Nanobody swaps against a baseplate protein J-like domain

How do you grip a patch of protein made largely of leucine, isoleucine, valine and alanine? Those side chains offer no hydrogen bonds, so a binder has to match their shape and find polar partners in the backbone or among the few polar residues nearby. That was the problem posed by this site on a baseplate protein J-like domain-containing protein from a marine sediment metagenome.

The target sequence: MADRRAFMAYDIENQIADTEGKTAGKIYEKIIDITSAEIKLLVTAPKLLVDAPGTKKVLEFVSAVLYIDYNSTTYDTNTSLTVQTVTGNTALSGAVTGTNFLHKTADAYTVMAPLGTAAGVVTDVNDGLELVAIGIPATGNSPMKIKIAYRIHDFN

The starting nanobody: EVQLLESGGGEVQPGGSLRLSCAASGFTISSALMSWYRQAPGKQREWVSTILRDGEAVYAESVKGRFTISRDNAKNTLYLQMSSLRAEDTAVYYCAAAMDSPELGIAVLYWGQGTLVTVKP

A model of the two together, with the target as the first chain:
Amino acid sequence: MADRRAFMAYDIENQIADTEGKTAGKIYEKIIDITSAEIKLLVTAPKLLVDAPGTKKVLEFVSAVLYIDYNSTTYDTNTSLTVQTVTGNTALSGAVTGTNFLHKTADAYTVMAPLGTAAGVVTDVNDGLELVAIGIPATGNSPMKIKIAYRIHDFN
Amino acid sequence: EVQLLESGGGEVQPGGSLRLSCAASGFTISSALMSWYRQAPGKQREWVSTILRDGEAVYAESVKGRFTISRDNAKNTLYLQMSSLRAEDTAVYYCAAAMDSPELGIAVLYWGQGTLVTVKP
């Protein structure tokens, strides 16, 4: 067996596993559209991004890119966003503050990085990923998109 | 003190209708995000509907077209009109209020005790 940490051989093995219908090590991406009404709800109705993967599986949050499609009225303050687990409500991303995203007055992109701490960036078994906010904007009419990158880990 | 008291639950046949009420005290419901959640036996609590402060209503996909959220600001009461009820709608329904905390700069959620809705098989 070739050394899995060898530069070229390791990359080829991961690609071969993907082409054989195995998803181990594969990064999945989804784009989720979020309306301005939904943005105002994120405190009370977090937006589902990735469904729970099934029994004995966990999700890994890799990263996300947020896109705001500016309309005419920006969101007000106290609108930090994070990605968290659906059941456990455990934050897996760094916070994106309002000044870095929702308060923009033009189209904008922002990277949402994973937390690099001991809490990790992996869900509990069979738990999903969702977008949540800490505040309730009274104004704002811009929709957004989030492109989330994640892995699925199966320990069978 | 913030209090939410749900009522109107009961048993209903499939295809039937119920109206849930949530009497609020200790705050003005038009100043909060008012929501309904439900929890079926053995399942996680799920969001059903929210009425925004400006009166816009938003619904979970599973209840769109069958449920209508509304509020009466004079009575300080939130409603959920449920129609075309199905067995999968059987759950304890909870009223919730979300308000910004000026001290913390974050939203705080308050919950009612719930009212049971049972749709007979």

Residues are numbered sequentially along each chain, not by an antibody scheme. All structures and outcomes here were computed from predicted interfaces, and none was measured.

The target site had a helical part, including A37, K40, L41, V43 and T44, and a loop stretch from I134 to A138. The binder met the helix with L33 in CDR1, with T50, L52 and V58 in CDR2, and with framework residues Y37 and W47. Its L33, R53, I106 and A107 touched the loop.

1. The first mutant swapped T to E at position 50 and R to E at position 53, both in CDR2. Honestly, it looked like a step backward in the prediction. T50 had rested against target L41, while R53 had lain against target I136 and hydrogen-bonded to its backbone. The mutant had no reliable pose. Two acidic groups may have suited these greasy neighbors poorly, and the starting design remained the current lead.

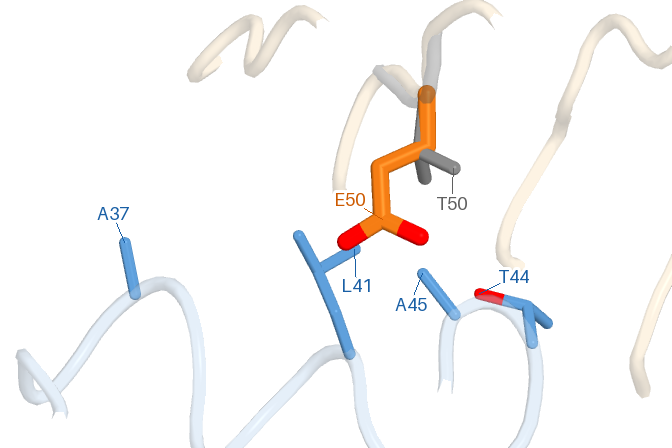
T to E at position 50, laid onto the earlier pose, with the old side chain gray, the new one orange, and target A37, L41, T44 and A45 blue. Only one of the repeated predictions is pictured each time, with dashes for its possible hydrogen bonds; the text follows the consensus of the predictions, so the two can differ.

2. Next came S to T at position 35 in CDR1 and D to Y at position 100 in CDR3. Predicted binding dropped. S35 had only grazed target T44, as D100 had target G135 and I136. Both replacements were larger and may have crowded the interface, but the model could not place the mutant with confidence.

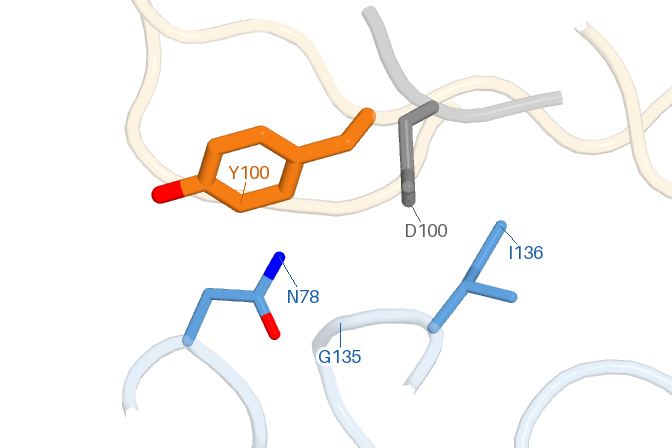
D to Y at position 100, near target N78, G135 and I136.

3. This mutant changed A to V at position 98 in CDR3. From what the model said, the swap likely diminished binding. Alanine had brushed target V43, T44 and I136, and valine gave no dependable complex. Light contact apparently did not mean there was room for a branched side chain.

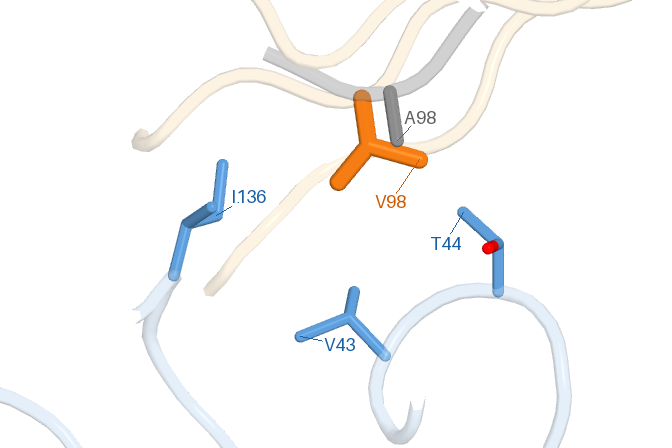
A to V at position 98, near target V43, T44 and I136.

4. R to Q at position 53 in CDR2 was paired with I to R at position 106 in CDR3. Honestly, the modelled mutant looked like a large improvement, and it became the current lead. Q53 lost arginine's hydrogen bond and only skimmed target I136, while R106 lay against target I134 as isoleucine had. Those contacts did not explain the gain. In this design, however, binder D100 pressed against target I136 and hydrogen-bonded to its backbone, so CDR3 may have settled more favorably.

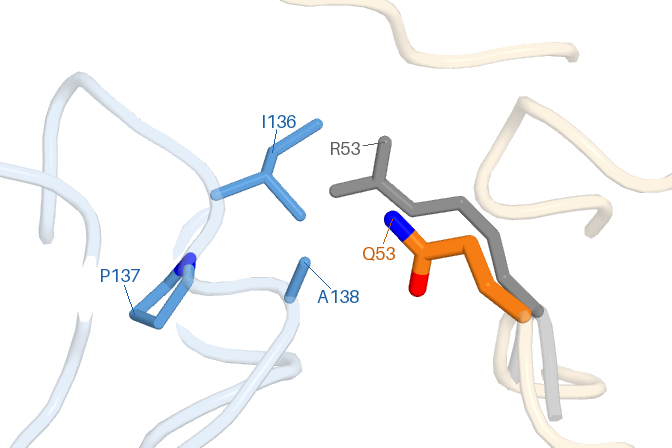
R to Q at position 53, near target I136, P137 and A138.

5. Two CDR3 swaps followed, A to I at position 98 and D to N at position 100. Computed binding fell sharply. In the current lead, A98 sat lightly by target V43, T44 and I136, and D100 bonded to the I136 backbone. The mutant's placement was uncertain. The earlier valine result made bulk at 98 a suspect, though this pair could not separate the two effects.

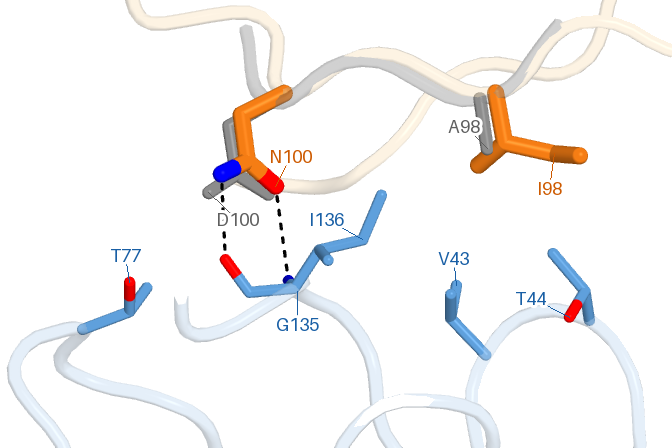
A to I at position 98 and D to N at position 100, near target V43, T44 and I136.

6. This mutant combined L to E at position 52 in CDR2 with A to L at position 107 in CDR3. According to the model, the pair likely weakened binding greatly. L52 had covered target A37, K40 and L41. A107 had nestled against target V43 and I136, its backbone hydrogen-bonded to that of target I134. No convincing pose emerged, perhaps because of charge on the helix, bulk by the loop, or both.

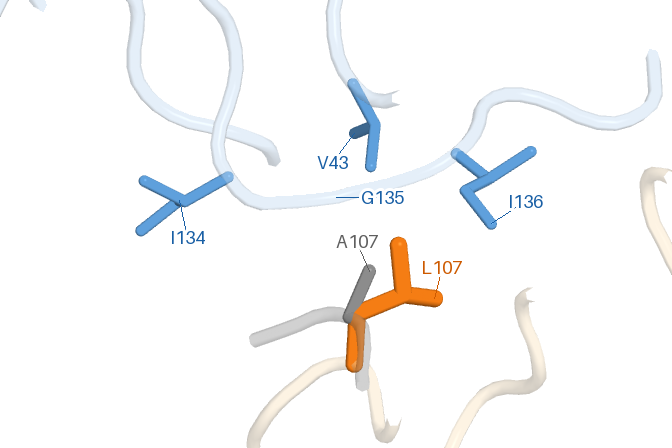
A to L at position 107, laid onto the earlier pose, near target V43, I134 and I136.

7. The next swap was L to Y at position 109 in CDR3. Frankly, the prediction looked like a big step backward. Leucine had made only glancing contact with target V43, yet tyrosine left the model unsure where the binder sat. So faint a contact did not account for so large a loss.

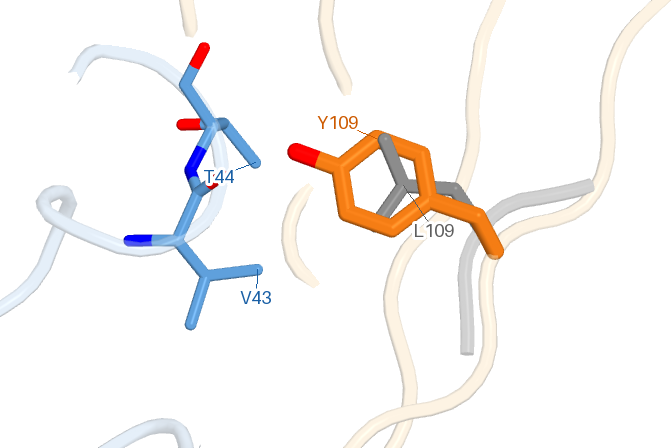
L to Y at position 109, laid onto the earlier pose, near target V43 and T44.

8. With A to M at position 107 alone, expected binding dropped steeply. Alanine had fitted its methyl group against target V43 and I136, and methionine produced no trustworthy pose. The backbone hydrogen bond to target I134 held the chains close here, which probably left too little space for a long side chain, even a flexible one.

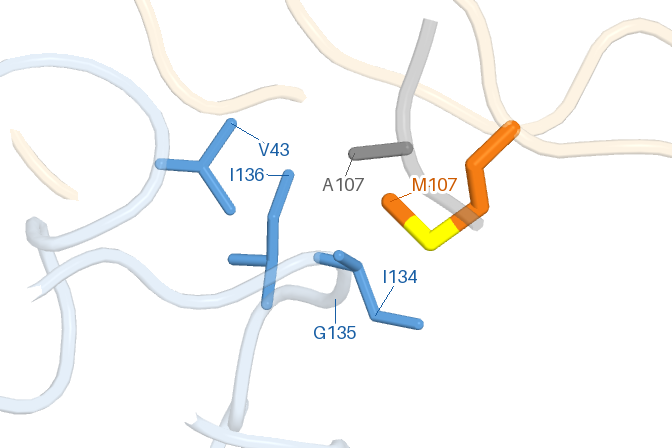
A to M at position 107, laid onto the earlier pose, near target V43, I134 and I136.

9. D to N at position 100 was then tried by itself. From what the model said, it likely enhanced binding, and it joined Q53 and R106 in the current lead. Asparagine kept both the packing against target I136 and the hydrogen bond to its backbone, and binder Y37 picked up packing against target T44. A neutral amide may have been cheaper to bury than a similarly shaped carboxylate. The result also pointed to isoleucine at 98 as the trouble in mutant 5.

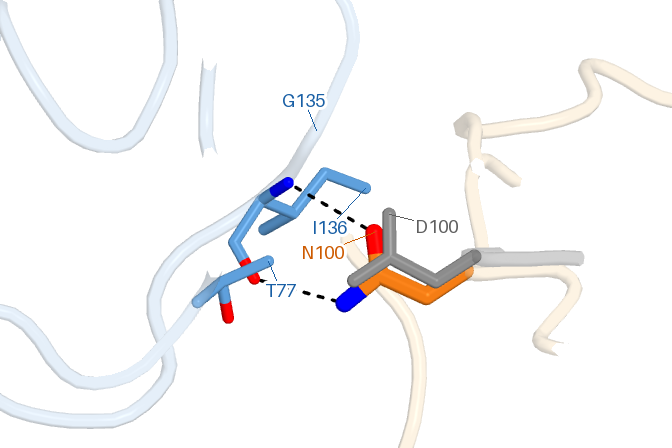
D to N at position 100, near target T77, G135 and I136.

10. V to Y at position 58 in CDR2 came with A to M at position 107. Honestly, the computed result looked like a major setback. V58 had leaned on target L41, and A107 on target V43 and I136, but the mutant could not be positioned reliably. Methionine had already fared badly alone, so this said little about tyrosine at 58.

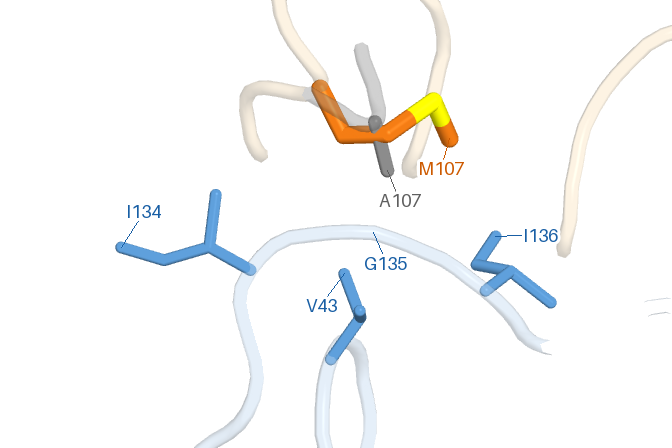
A to M at position 107, near target V43, I134, G135 and I136.

11. Two conservative swaps came next, L to I at position 52 and R to K at position 106. Predicted binding declined. K106 still lay against target I134. Where L52 had packed against target A37, K40 and L41, however, I52 merely brushed the last two. Moving the branch closer to the backbone plausibly spoiled the fit to the helix, though lysine may also have contributed.

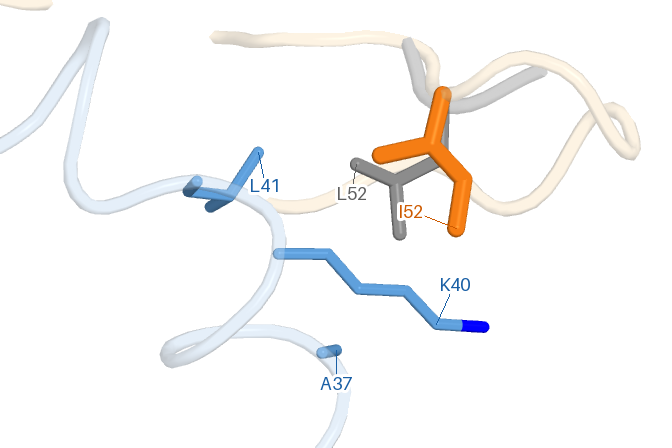
L to I at position 52, near target A37, K40 and L41.

12. This mutant carried L to F at position 33 in CDR1 and A to L at position 107. The model suggested much weaker binding. L33 had bridged target L41, T44 and I136, and A107 had touched I136 too. Enlarging both left no credible pose. That fitted the idea of a tight space at 107, while phenylalanine's own effect stayed unknown.

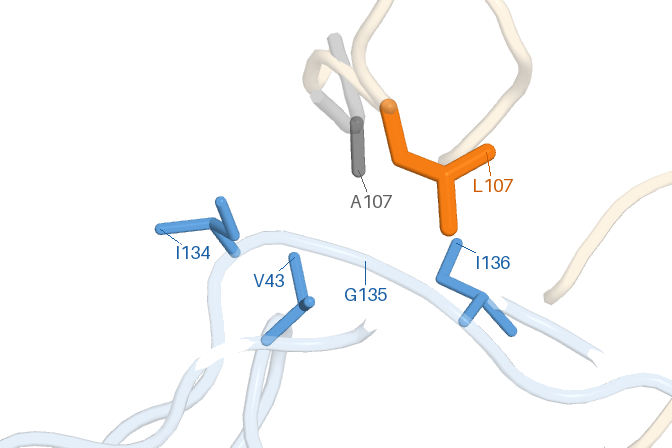
A to L at position 107, laid onto the earlier pose, beside target V43 and I134 to I136.

13. Serine went into two CDR3 sites, as N to S at position 100 and A to S at position 107. Honestly, the modelled mutant looked far worse. Both original residues had packed against target I136 and hydrogen-bonded to the target loop, and the mutant had no well-defined placement. Serine may have been too short at 100, or too polar for the hydrophobic surroundings of 107.

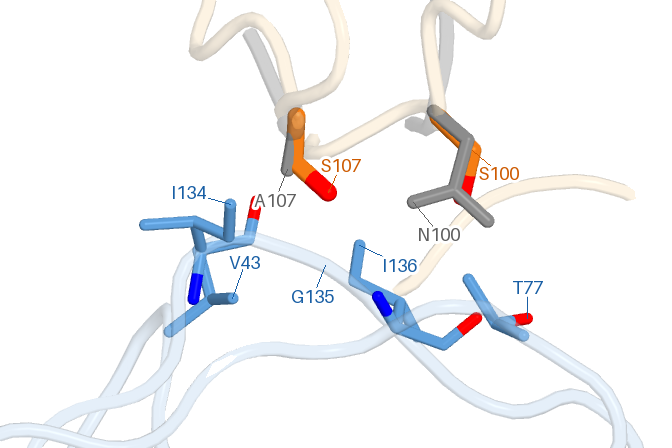
N to S at position 100 and A to S at position 107, laid onto the earlier pose, near target V43, T77, I134 and I136.

14. Given L to I at position 33, computed binding fell a long way. Leucine had reached target L41 and T44 on the helix as well as I136 on the loop, whereas isoleucine kept only I136. The two are about equally hydrophobic, so the likely cost was a shape that no longer linked both parts of the site.

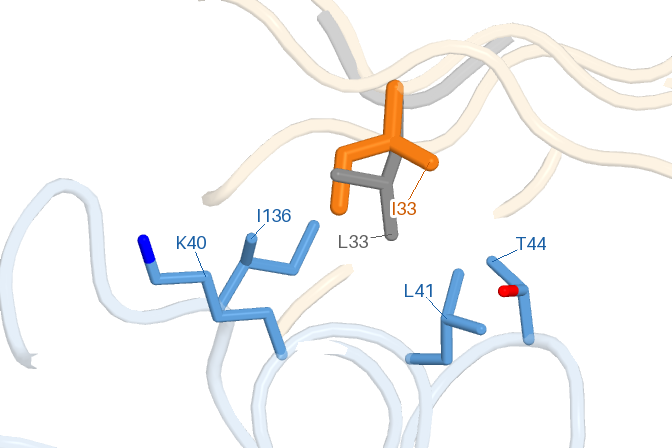
L to I at position 33, near target K40, L41, T44 and I136.

15. L to N at position 33 was combined with Q to L at position 53. From what the model said, the pair likely improved binding, and both swaps entered the current lead. N33 kept contact with target I136 and hydrogen-bonded to the backbone of target K40, linking loop and helix by different chemistry. L53 settled against target I136 and A138, where glutamine had only grazed I136 and P137. Binder D54 also gained a salt bridge to target K40, while binder Y37 lost its packing against target T44. Neither swap was tested alone, so the credit belonged to the pair.

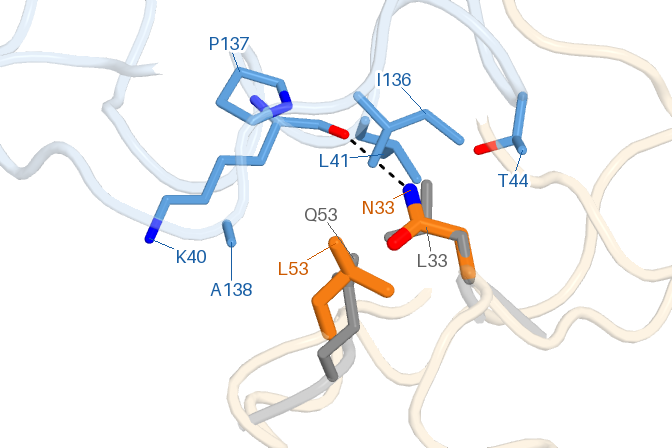
L to N at position 33 and Q to L at position 53, near target K40, L41, I136 and A138.

16. Another single swap changed N to V at position 100. Honestly, the prediction looked like a large step backward. Asparagine had hydrogen-bonded to the backbone of target I136, and with valine the model found no secure arrangement. Valine branches early and has no polar group, which suggested that this position needed the shape and hydrogen bonding shared by asparagine and aspartate.

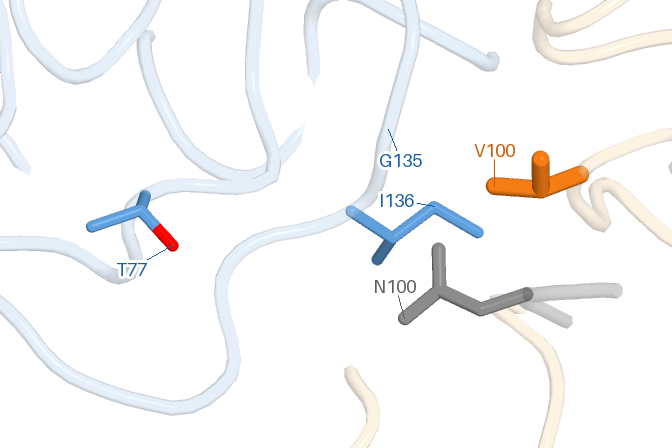
N to V at position 100, near target T77, G135 and I136.

17. E to W at position 56 in CDR2 was paired with M to F at position 99 in CDR3. Expected binding dropped. E56 had lightly touched target A37, and tryptophan found no consistent partner on the target. F99 only skimmed target I136, as methionine had. The aromatic rings added no real packing, though the contacts gave no clear cause for the decline.

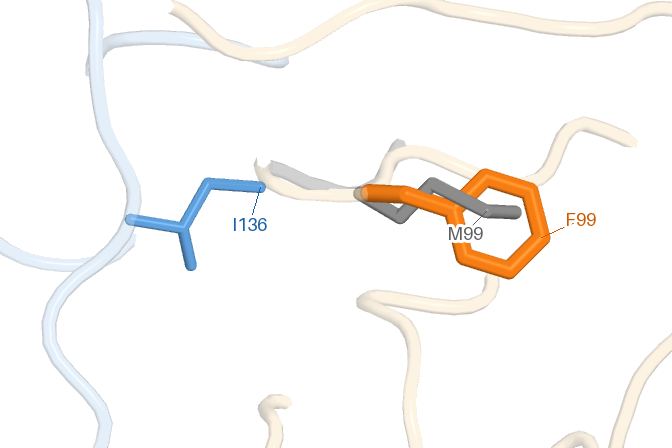
M to F at position 99, near target I136.

The best design overall was mutant 15, predicted to bind far better than the start, with a confidently modelled interface. It differed from the start by N33, L53, N100 and R106.

Its sequence: EVQLLESGGGEVQPGGSLRLSCAASGFTISSANMSWYRQAPGKQREWVSTILLDGEAVYAESVKGRFTISRDNAKNTLYLQMSSLRAEDTAVYYCAAAMNSPELGRAVLYWGQGTLVTVKP

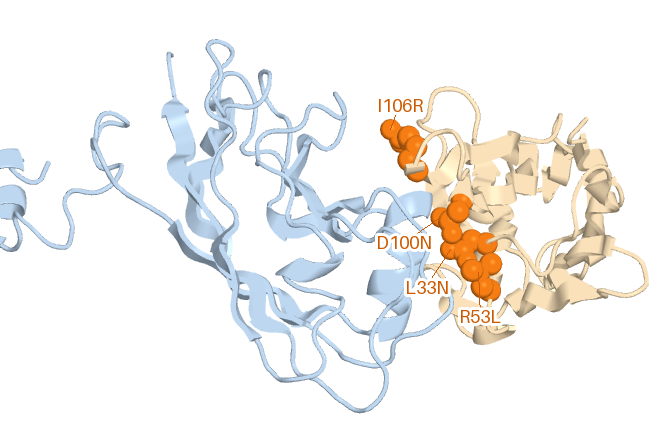
The whole final complex, with the target pale blue, the binder pale orange and the side chains that differ from the start as orange spheres.

So what did this target want? On the helix, the predictions favored a binder that covered target L41 with W47, T50, L52 and V58, with leucine's shape seemingly preferred at 52. Binder Y37 added a hydrogen bond to the target T44 backbone, and binder D54 a salt bridge to target K40. Position 33 did best when it joined helix to loop, as leucine did by packing and asparagine, alongside L53, did with a hydrogen bond.

On the loop, the predictions favored surrounding target I136 with a hydrophobic residue at 53, a neutral amide at 100 and a small alanine at 107, whose backbone paired with target I134. Binder R106 also rested on I134, and the backbone of binder G105 hydrogen-bonded to target N78.

The predictions argued against extra bulk at 98 and 107, tyrosine at 109, isoleucine at 33 and valine at 100. More tentatively, since these came only in pairs, they disfavored acidic residues at 50, 52 and 53 and added aromatics at 56 and 99. Even on this greasy site, they favored close fit and hydrogen bonds to the target backbone over larger hydrophobic side chains.